Q: What is the target?

A: It is a LuxR C-terminal-related transcriptional regulator from Bradyrhizobium lablabi, or possibly one domain of it. The site is mostly helical and rich in arginine and lysine.

Q: The target sequence is: MLAASELTAREKKLLRRMALGRSDYEIAIQIGGTEARIATQRLRLLRKLNIHSEGEIVDAAARLAPRARQSALS

The starting design, a 78-residue minibinder, is: MTIEELEAKIAEKRAEYDKIQAIHDEYHEALQSGKLSPEDHDKYKEQKAKADAIIDRLDRQKKKLEKELAKKKAEAAA

A model of the two together, with the target as the first chain:
Amino acid sequence: MLAASELTAREKKLLRRMALGRSDYEIAIQIGGTEARIATQRLRLLRKLNIHSEGEIVDAAARLAPRARQSALS
Amino acid sequence: MTIEELEAKIAEKRAEYDKIQAIHDEYHEALQSGKLSPEDHDKYKEQKAKADAIIDRLDRQKKKLEKELAKKKAEAAA
């Protein structure tokens, strides 16, 4: 199981928004890019983390991209 | 090109992609900040667009190499 230090800042932002159920369109607006690029990056991230289900996405976001410090900044 | 050479080149493209993506994200954050002068806003918008084009090119190049790698691995297994 890989540590959070192996995720880029963008990968963490993407993972959090995936866990929140945001569309690729919304994510592209929020973190930059296009719908198509977000779709590609989502698949690449899931492959990197070896994730196969939606439940795993939520668990991975909580472990690897915790919101506690991010909500203090938002 | 050998399997090892393809794998090395794919890794190079991924590393470049990630580097340019980080630069793009810095420009994106600046553009979203609402703190740029009109001149800086136009400059950052143009630089972000250039980064977008590079990212798309690197992604296409990497995907082409990945297809070649998959084909070569299938041939080696046959």

How do they meet?

A: The binder's first helix lies against target Arg10, Lys13, Gln41 and Arg44 and the stretch from Gln30 to Gly32. Its second helix meets target Arg37. All structures and outcomes here come from a prediction model, and real binding may differ.

Q: The first round makes I20Q+E29D in the binder. What happens?

A: Ile20 has no steady target contact, and Glu29 forms a salt bridge with target Lys13. Predicted affinity rises, so this becomes the baseline, the best design so far. Gln20 also stays clear of the target, while Asp29 keeps the bridge. The shorter acid may hold it with less flexibility, but either substitution could be responsible.

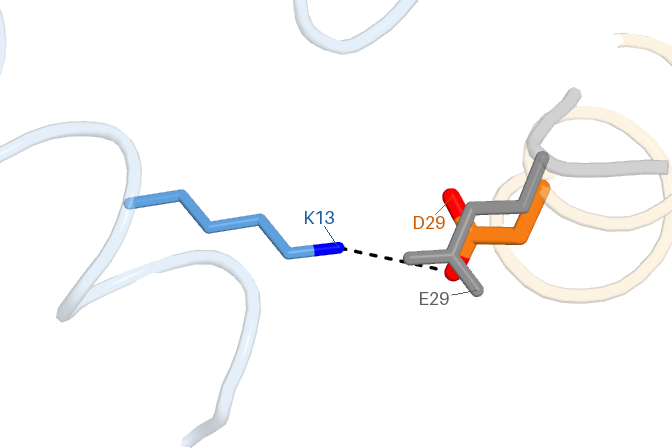
E29D beside target Lys13, with the old side chain gray, the new one orange and the target's residues blue. Each close-up shows one of several predicted models, with close polar atoms joined by dashes; the description keeps to bonds found in a majority of the models.

Q: What about K13L+H28Y?

A: The binder's own Lys13 makes no steady contact. His28 hydrogen-bonds to the backbone of target Gln30 and rests against Ile31 and Gly32. The pair outperforms the baseline in silico and is carried forward. Tyr28 keeps that packing and bonds to the backbone of target Ile29 instead. Its longer reach may suit this patch, though Leu13, which stays off the target, could contribute by favoring a helix.

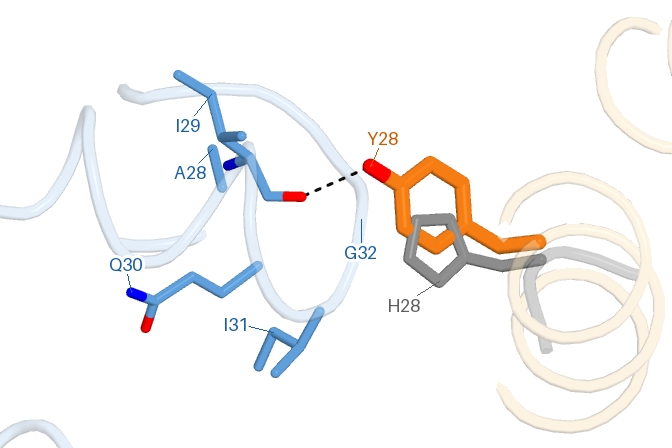
H28Y with target residues Ala28 through Gly32.

Q: How does D18E+D59Y fare?

A: Asp18 forms a salt bridge with target Arg44, and Asp59 grazes target Thr40. The predicted effect is strongly negative, and the baseline stands. No reliable pose emerges. Lengthening one acid and replacing another with a bulky ring may upset the fit to this basic surface.

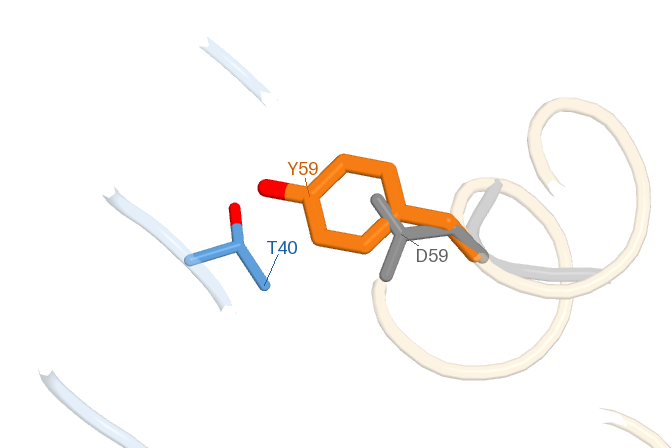
D59Y near target Thr40, overlaid on the baseline pose.

Q: And Q21E+K63Q?

A: Gln21 lies against target Arg10 and hydrogen-bonds to target Gln41, while Lys63 brushes target Thr40. Predicted affinity falls sharply. Glu21 keeps those contacts and adds salt bridges to target Arg10 and Arg37, and His24 gains a hydrogen bond to that same Arg37. However, Asp56 loses its bridge to it, Gln63 has no steady contact, and Lys62 comes near the like charge of target Arg44. Glu21 may draw the arginine away from the second helix, so new salt bridges need not mean a net gain.

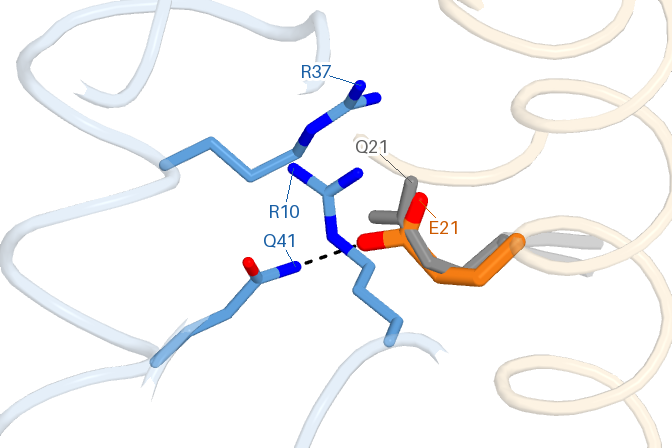
Q21E among target Arg10, Arg37 and Gln41.

Q: What does D52E+I55D do?

A: Both positions meet target Arg37, Asp52 through a salt bridge and Ile55 through packing. This variant underperforms badly in silico, and the model cannot place it with confidence. Arginine has a nonpolar stem as well as a charged tip, so replacing isoleucine may remove useful support while crowding acids together. The longer Glu52 could also be at fault.

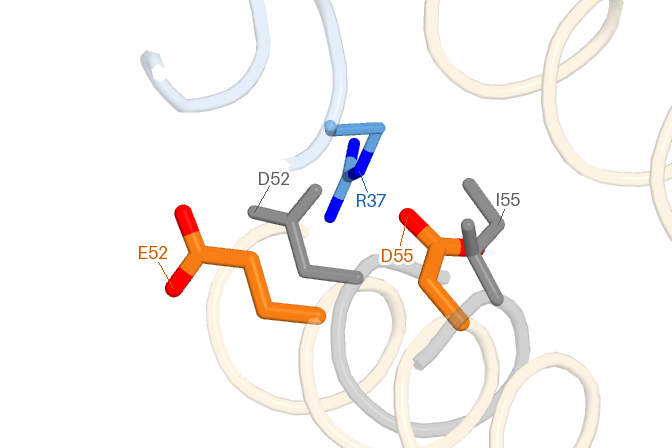
D52E+I55D around target Arg37, overlaid on the baseline pose.

Q: What about Y17N on its own?

A: Tyr17 hydrogen-bonds to target Gln41. The substitution is predicted to be very harmful. Asn17 makes no steady target contact. Asparagine can form hydrogen bonds too, but it is probably too short to span this gap.

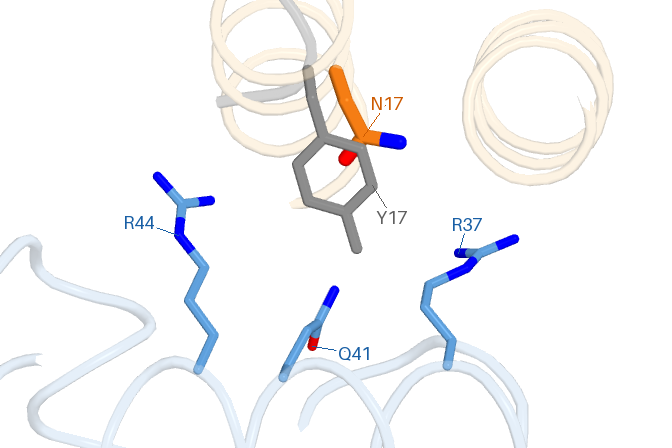
Y17N with target Arg37, Gln41 and Arg44.

Q: How does D29E+K63R compare with the baseline?

A: Asp29 pairs with target Lys13, and Lys63 has only a glancing contact with target Thr40. Predicted affinity falls a long way, with no trustworthy pose. Both charges are preserved, so length or shape may matter. Glu29 makes the same bridge in the starting design, which casts some suspicion on Arg63, but this round also undoes half of the first round's gainful pair.

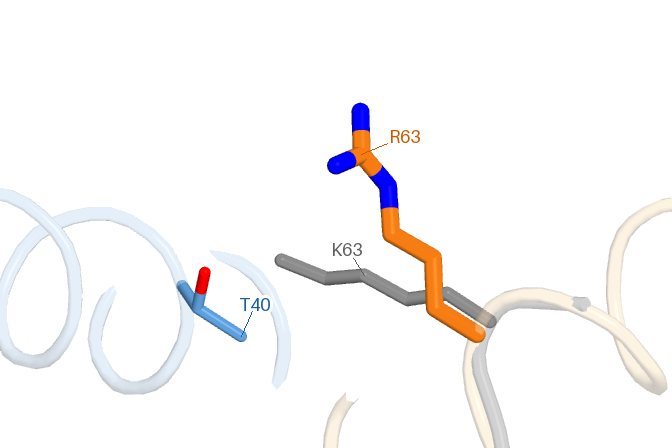
K63R near target Thr40, overlaid on the baseline pose.

Q: What follows from D25F+K63H?

A: Asp25 forms a salt bridge with target Arg10, and Lys63 just reaches target Thr40. The predicted effect is heavily negative, and the binder's placement becomes uncertain. Phenylalanine adds bulk and cannot balance the arginine's charge, a plausible cause, although His63 may share the blame.

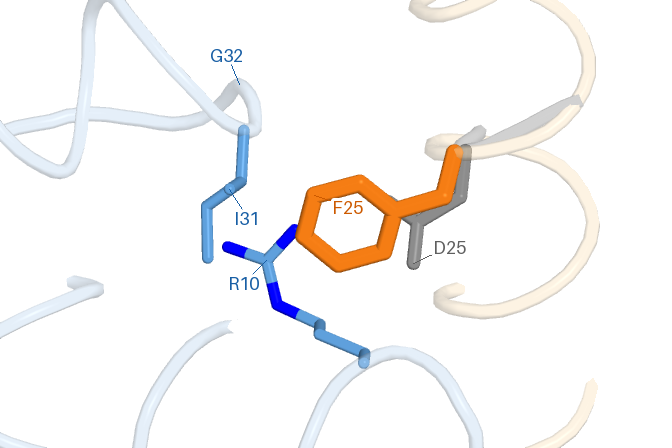
D25F with target Arg10, Ile31 and Gly32, overlaid on the baseline pose.

Q: And D52S alone?

A: Asp52 is paired with target Arg37. In silico, the serine variant underperforms by a wide margin and has no dependable pose. Serine is small and polar but uncharged, which suggests that the carboxylate here helps anchor the second helix.

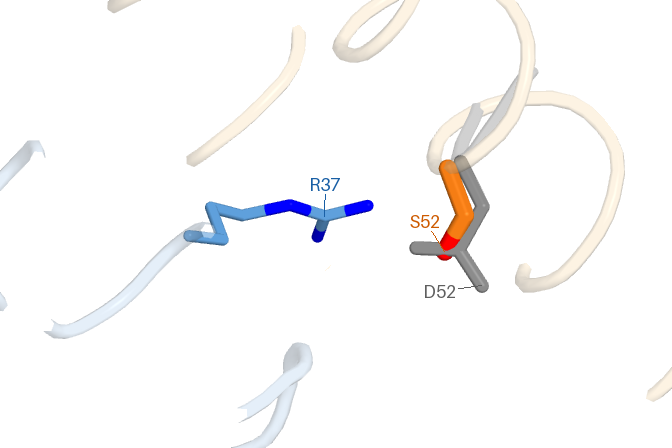
D52S beside target Arg37, overlaid on the baseline pose.

Q: What happens with K62M?

A: Lys62 has no steady contact with the target. The substitution is predicted to be helpful and joins the baseline. Met62 only brushes target Arg44, but the contacts around it shift. Binder Arg14 moves away from that arginine and forms a salt bridge with target Glu11, though it sits near the like charge of target Lys48. Asp18 trades its bridge to target Arg44 for packing against target Thr8. Removing a positive charge near a basic patch may let the helices settle more comfortably.

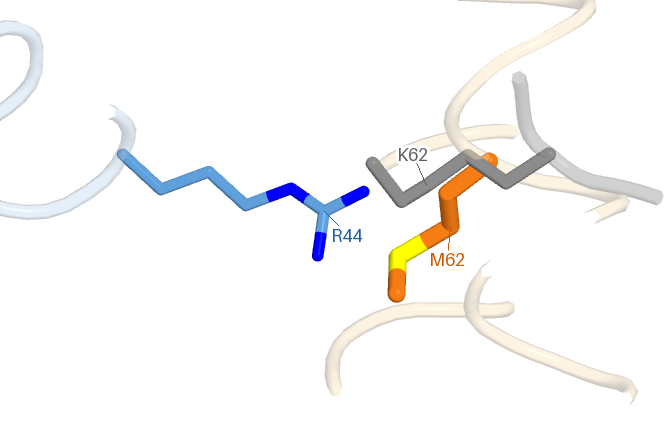
K62M near target Arg44.

Q: What does Q21S+D52E do to this baseline?

A: Gln21 touches target Arg10 and hydrogen-bonds to target Gln41, and Asp52 bridges to target Arg37. Predicted affinity falls steeply, and no convincing pose is found. Serine probably lacks glutamine's reach, while glutamate may misplace the charge at position 52. Their effects cannot be separated.

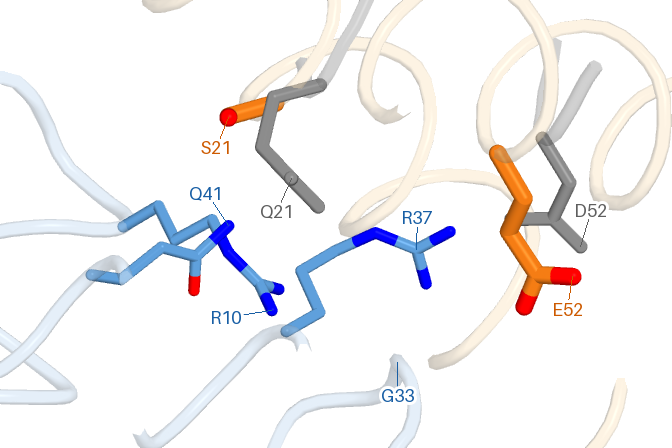
Q21S+D52E with target Arg10, Gly33, Arg37 and Gln41.

Q: And Q21S+K63D?

A: Gln21 again starts against target Arg10 and Gln41. In the current baseline, Lys63 both packs against target Thr40 and hydrogen-bonds to it. The combination is predicted to be severely harmful and leaves the pose unresolved. Both replacements are shorter and may fall short of their partners, even though aspartate suits the site's overall charge.

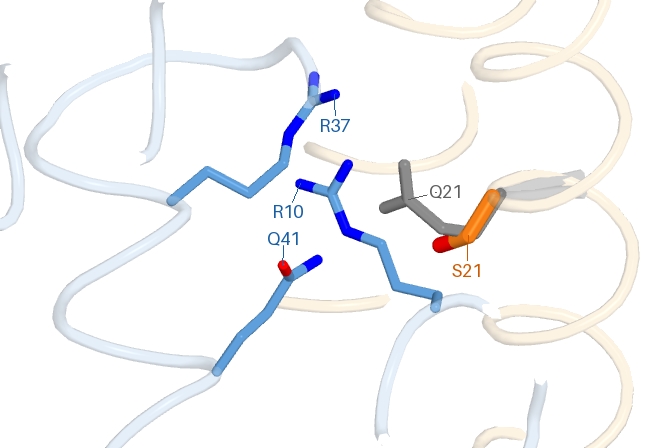
Q21S with target Arg10, Arg37 and Gln41, overlaid on the baseline pose.

Q: How does D25E fare by itself?

A: Asp25 holds the salt bridge to target Arg10. The predicted effect is negative, and large. The binder adopts a different pose, in which Glu25 packs and pairs with target Arg44 and lies near the like charge of target Glu11. One extra methylene is the only difference, so the original arrangement seems to depend on exactly where this charge sits.

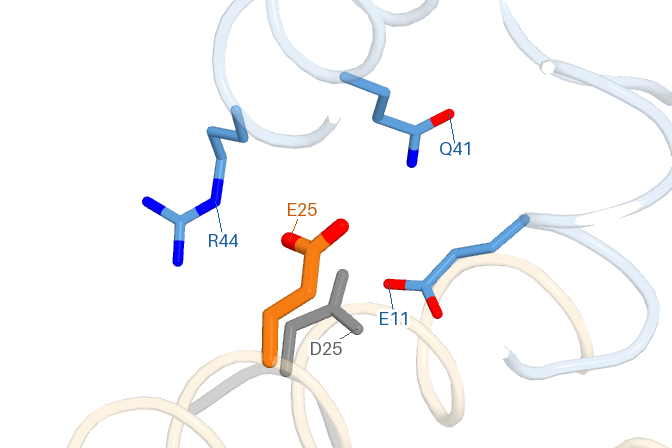
D25E with target Glu11, Gln41 and Arg44, with the baseline binder laid onto the variant's pose.

Q: What about Y17N+H24M?

A: Tyr17 bonds to target Gln41, and His24 rests on target Gly32. This design underperforms greatly in silico and cannot be positioned reliably. Y17N already carries a heavy predicted cost alone, so the result says little about methionine, beyond its failure to compensate.

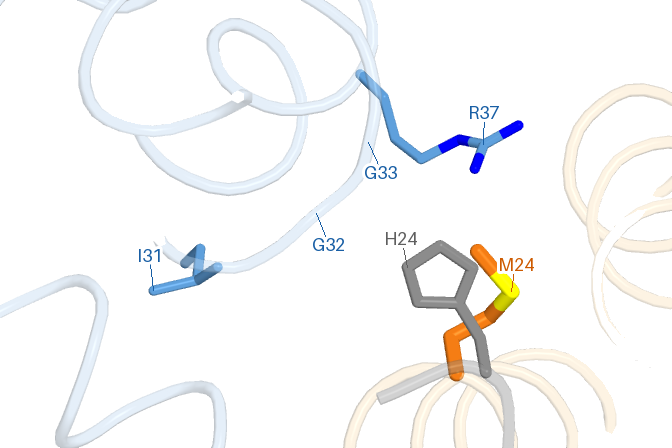
H24M with target Ile31, Gly32, Gly33 and Arg37.

Q: What comes of H24R+Y28H?

A: Both old rings lie against target Gly32, and Tyr28 also contacts target Ile31 and the backbone of Ile29. Predicted affinity falls markedly. Arg24 sits near target Arg10 and Arg37, His28 has no steady contact, and Asp29 loses its bridge to target Lys13. Histidine at position 28 does reach the target in the starting design, so repulsion from Arg24 may be lifting this end of the helix, with the loss of tyrosine possibly adding to the cost.

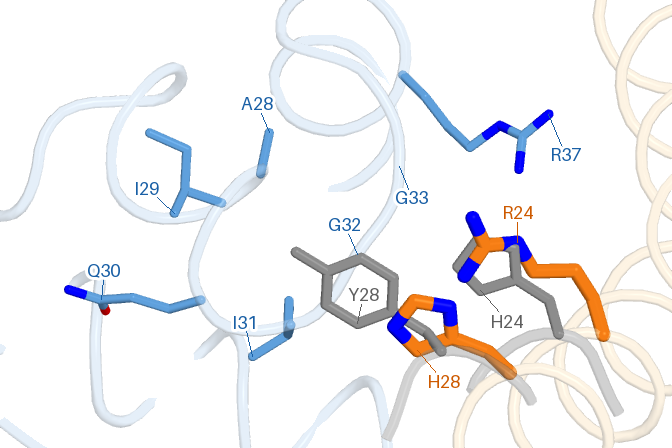
H24R+Y28H with target Ala28 through Gly33 and Arg37.

Q: How does D59M+K63M turn out?

A: In this baseline Asp59 forms a salt bridge with target Arg44, and Lys63 packs and hydrogen-bonds with target Thr40. The pair is predicted to be highly harmful, yielding no credible pose. Methionine can replace neither polar interaction. Unlike Lys62 before its substitution, these residues have steady partners to lose.

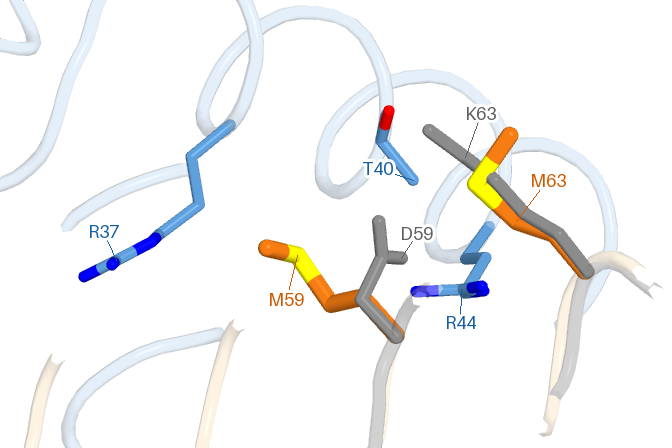
D59M+K63M with target Arg37, Thr40 and Arg44, overlaid on the baseline pose.

Q: And D25E+D56Y?

A: Asp25 pairs with target Arg10, and Asp56 with target Arg37. The predicted effect is deeply negative, and the model settles on no firm pose. Tyrosine removes a charged partner for the arginine, but D25E alone could explain the result, so the cost at position 56 remains uncertain.

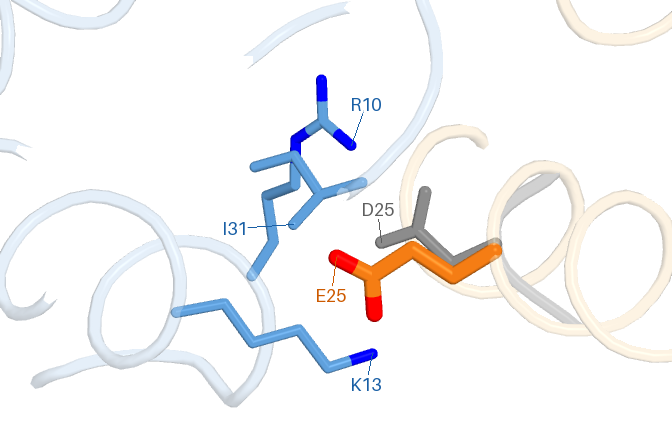
D25E with target Arg10, Lys13 and Ile31, overlaid on the baseline pose.

Q: Which design is best overall?

A: It is the baseline from the K62M round, carrying K13L+I20Q+H28Y+E29D+K62M. It far outperforms the starting design in silico, and its interface is predicted with confidence. Its sequence is: MTIEELEAKIAELRAEYDKQQAIHDEYYDALQSGKLSPEDHDKYKEQKAKADAIIDRLDRQMKKLEKELAKKKAEAAA

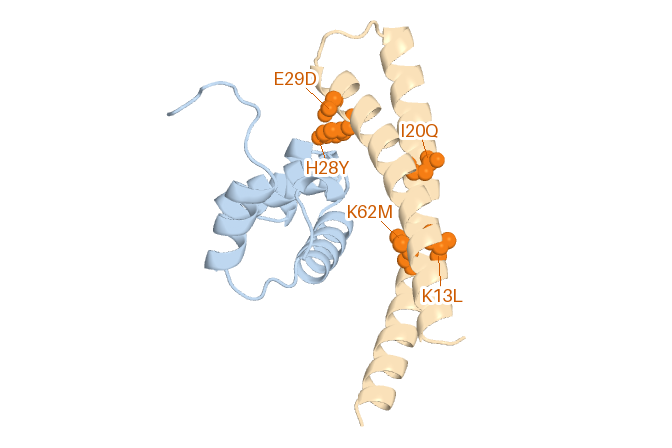
The whole final complex, with the target pale blue, the binder pale orange and the side chains that differ from the start as orange spheres.

Q: What does this target want from a binder?

A: The predictions favor well-placed acids facing its basic residues. Binder Asp25 meets target Arg10, Asp29 meets Lys13, Asp52 and Asp56 meet Arg37, Asp59 meets Arg44, and Glu66 meets Arg44 and Arg47. Single substitutions give the clearest support to Asp25, where glutamate is costly, and Asp52, where serine is. Glu66 is never varied.

They also favor side chains with enough reach for hydrogen bonding and packing. Tyr17 and Gln21 extend to target Gln41, and Lys63 to target Thr40. The rings of His24 and Tyr28 cover the patch around target Gly32, and Ile55 supports target Arg37. Of these, only Tyr17 is tested alone. At the edge, the model prefers neutral methionine to lysine at position 62, with binder Arg14 paired to target Glu11.

The predictions argue against unpaired positive charges near the target's arginines, shortening the hydrogen-bonding side chains, and swapping paired acids for bulky or uncharged residues. They also caution against adding or lengthening acids simply because the site is basic, since the placement of a charge appears to matter as much as its sign.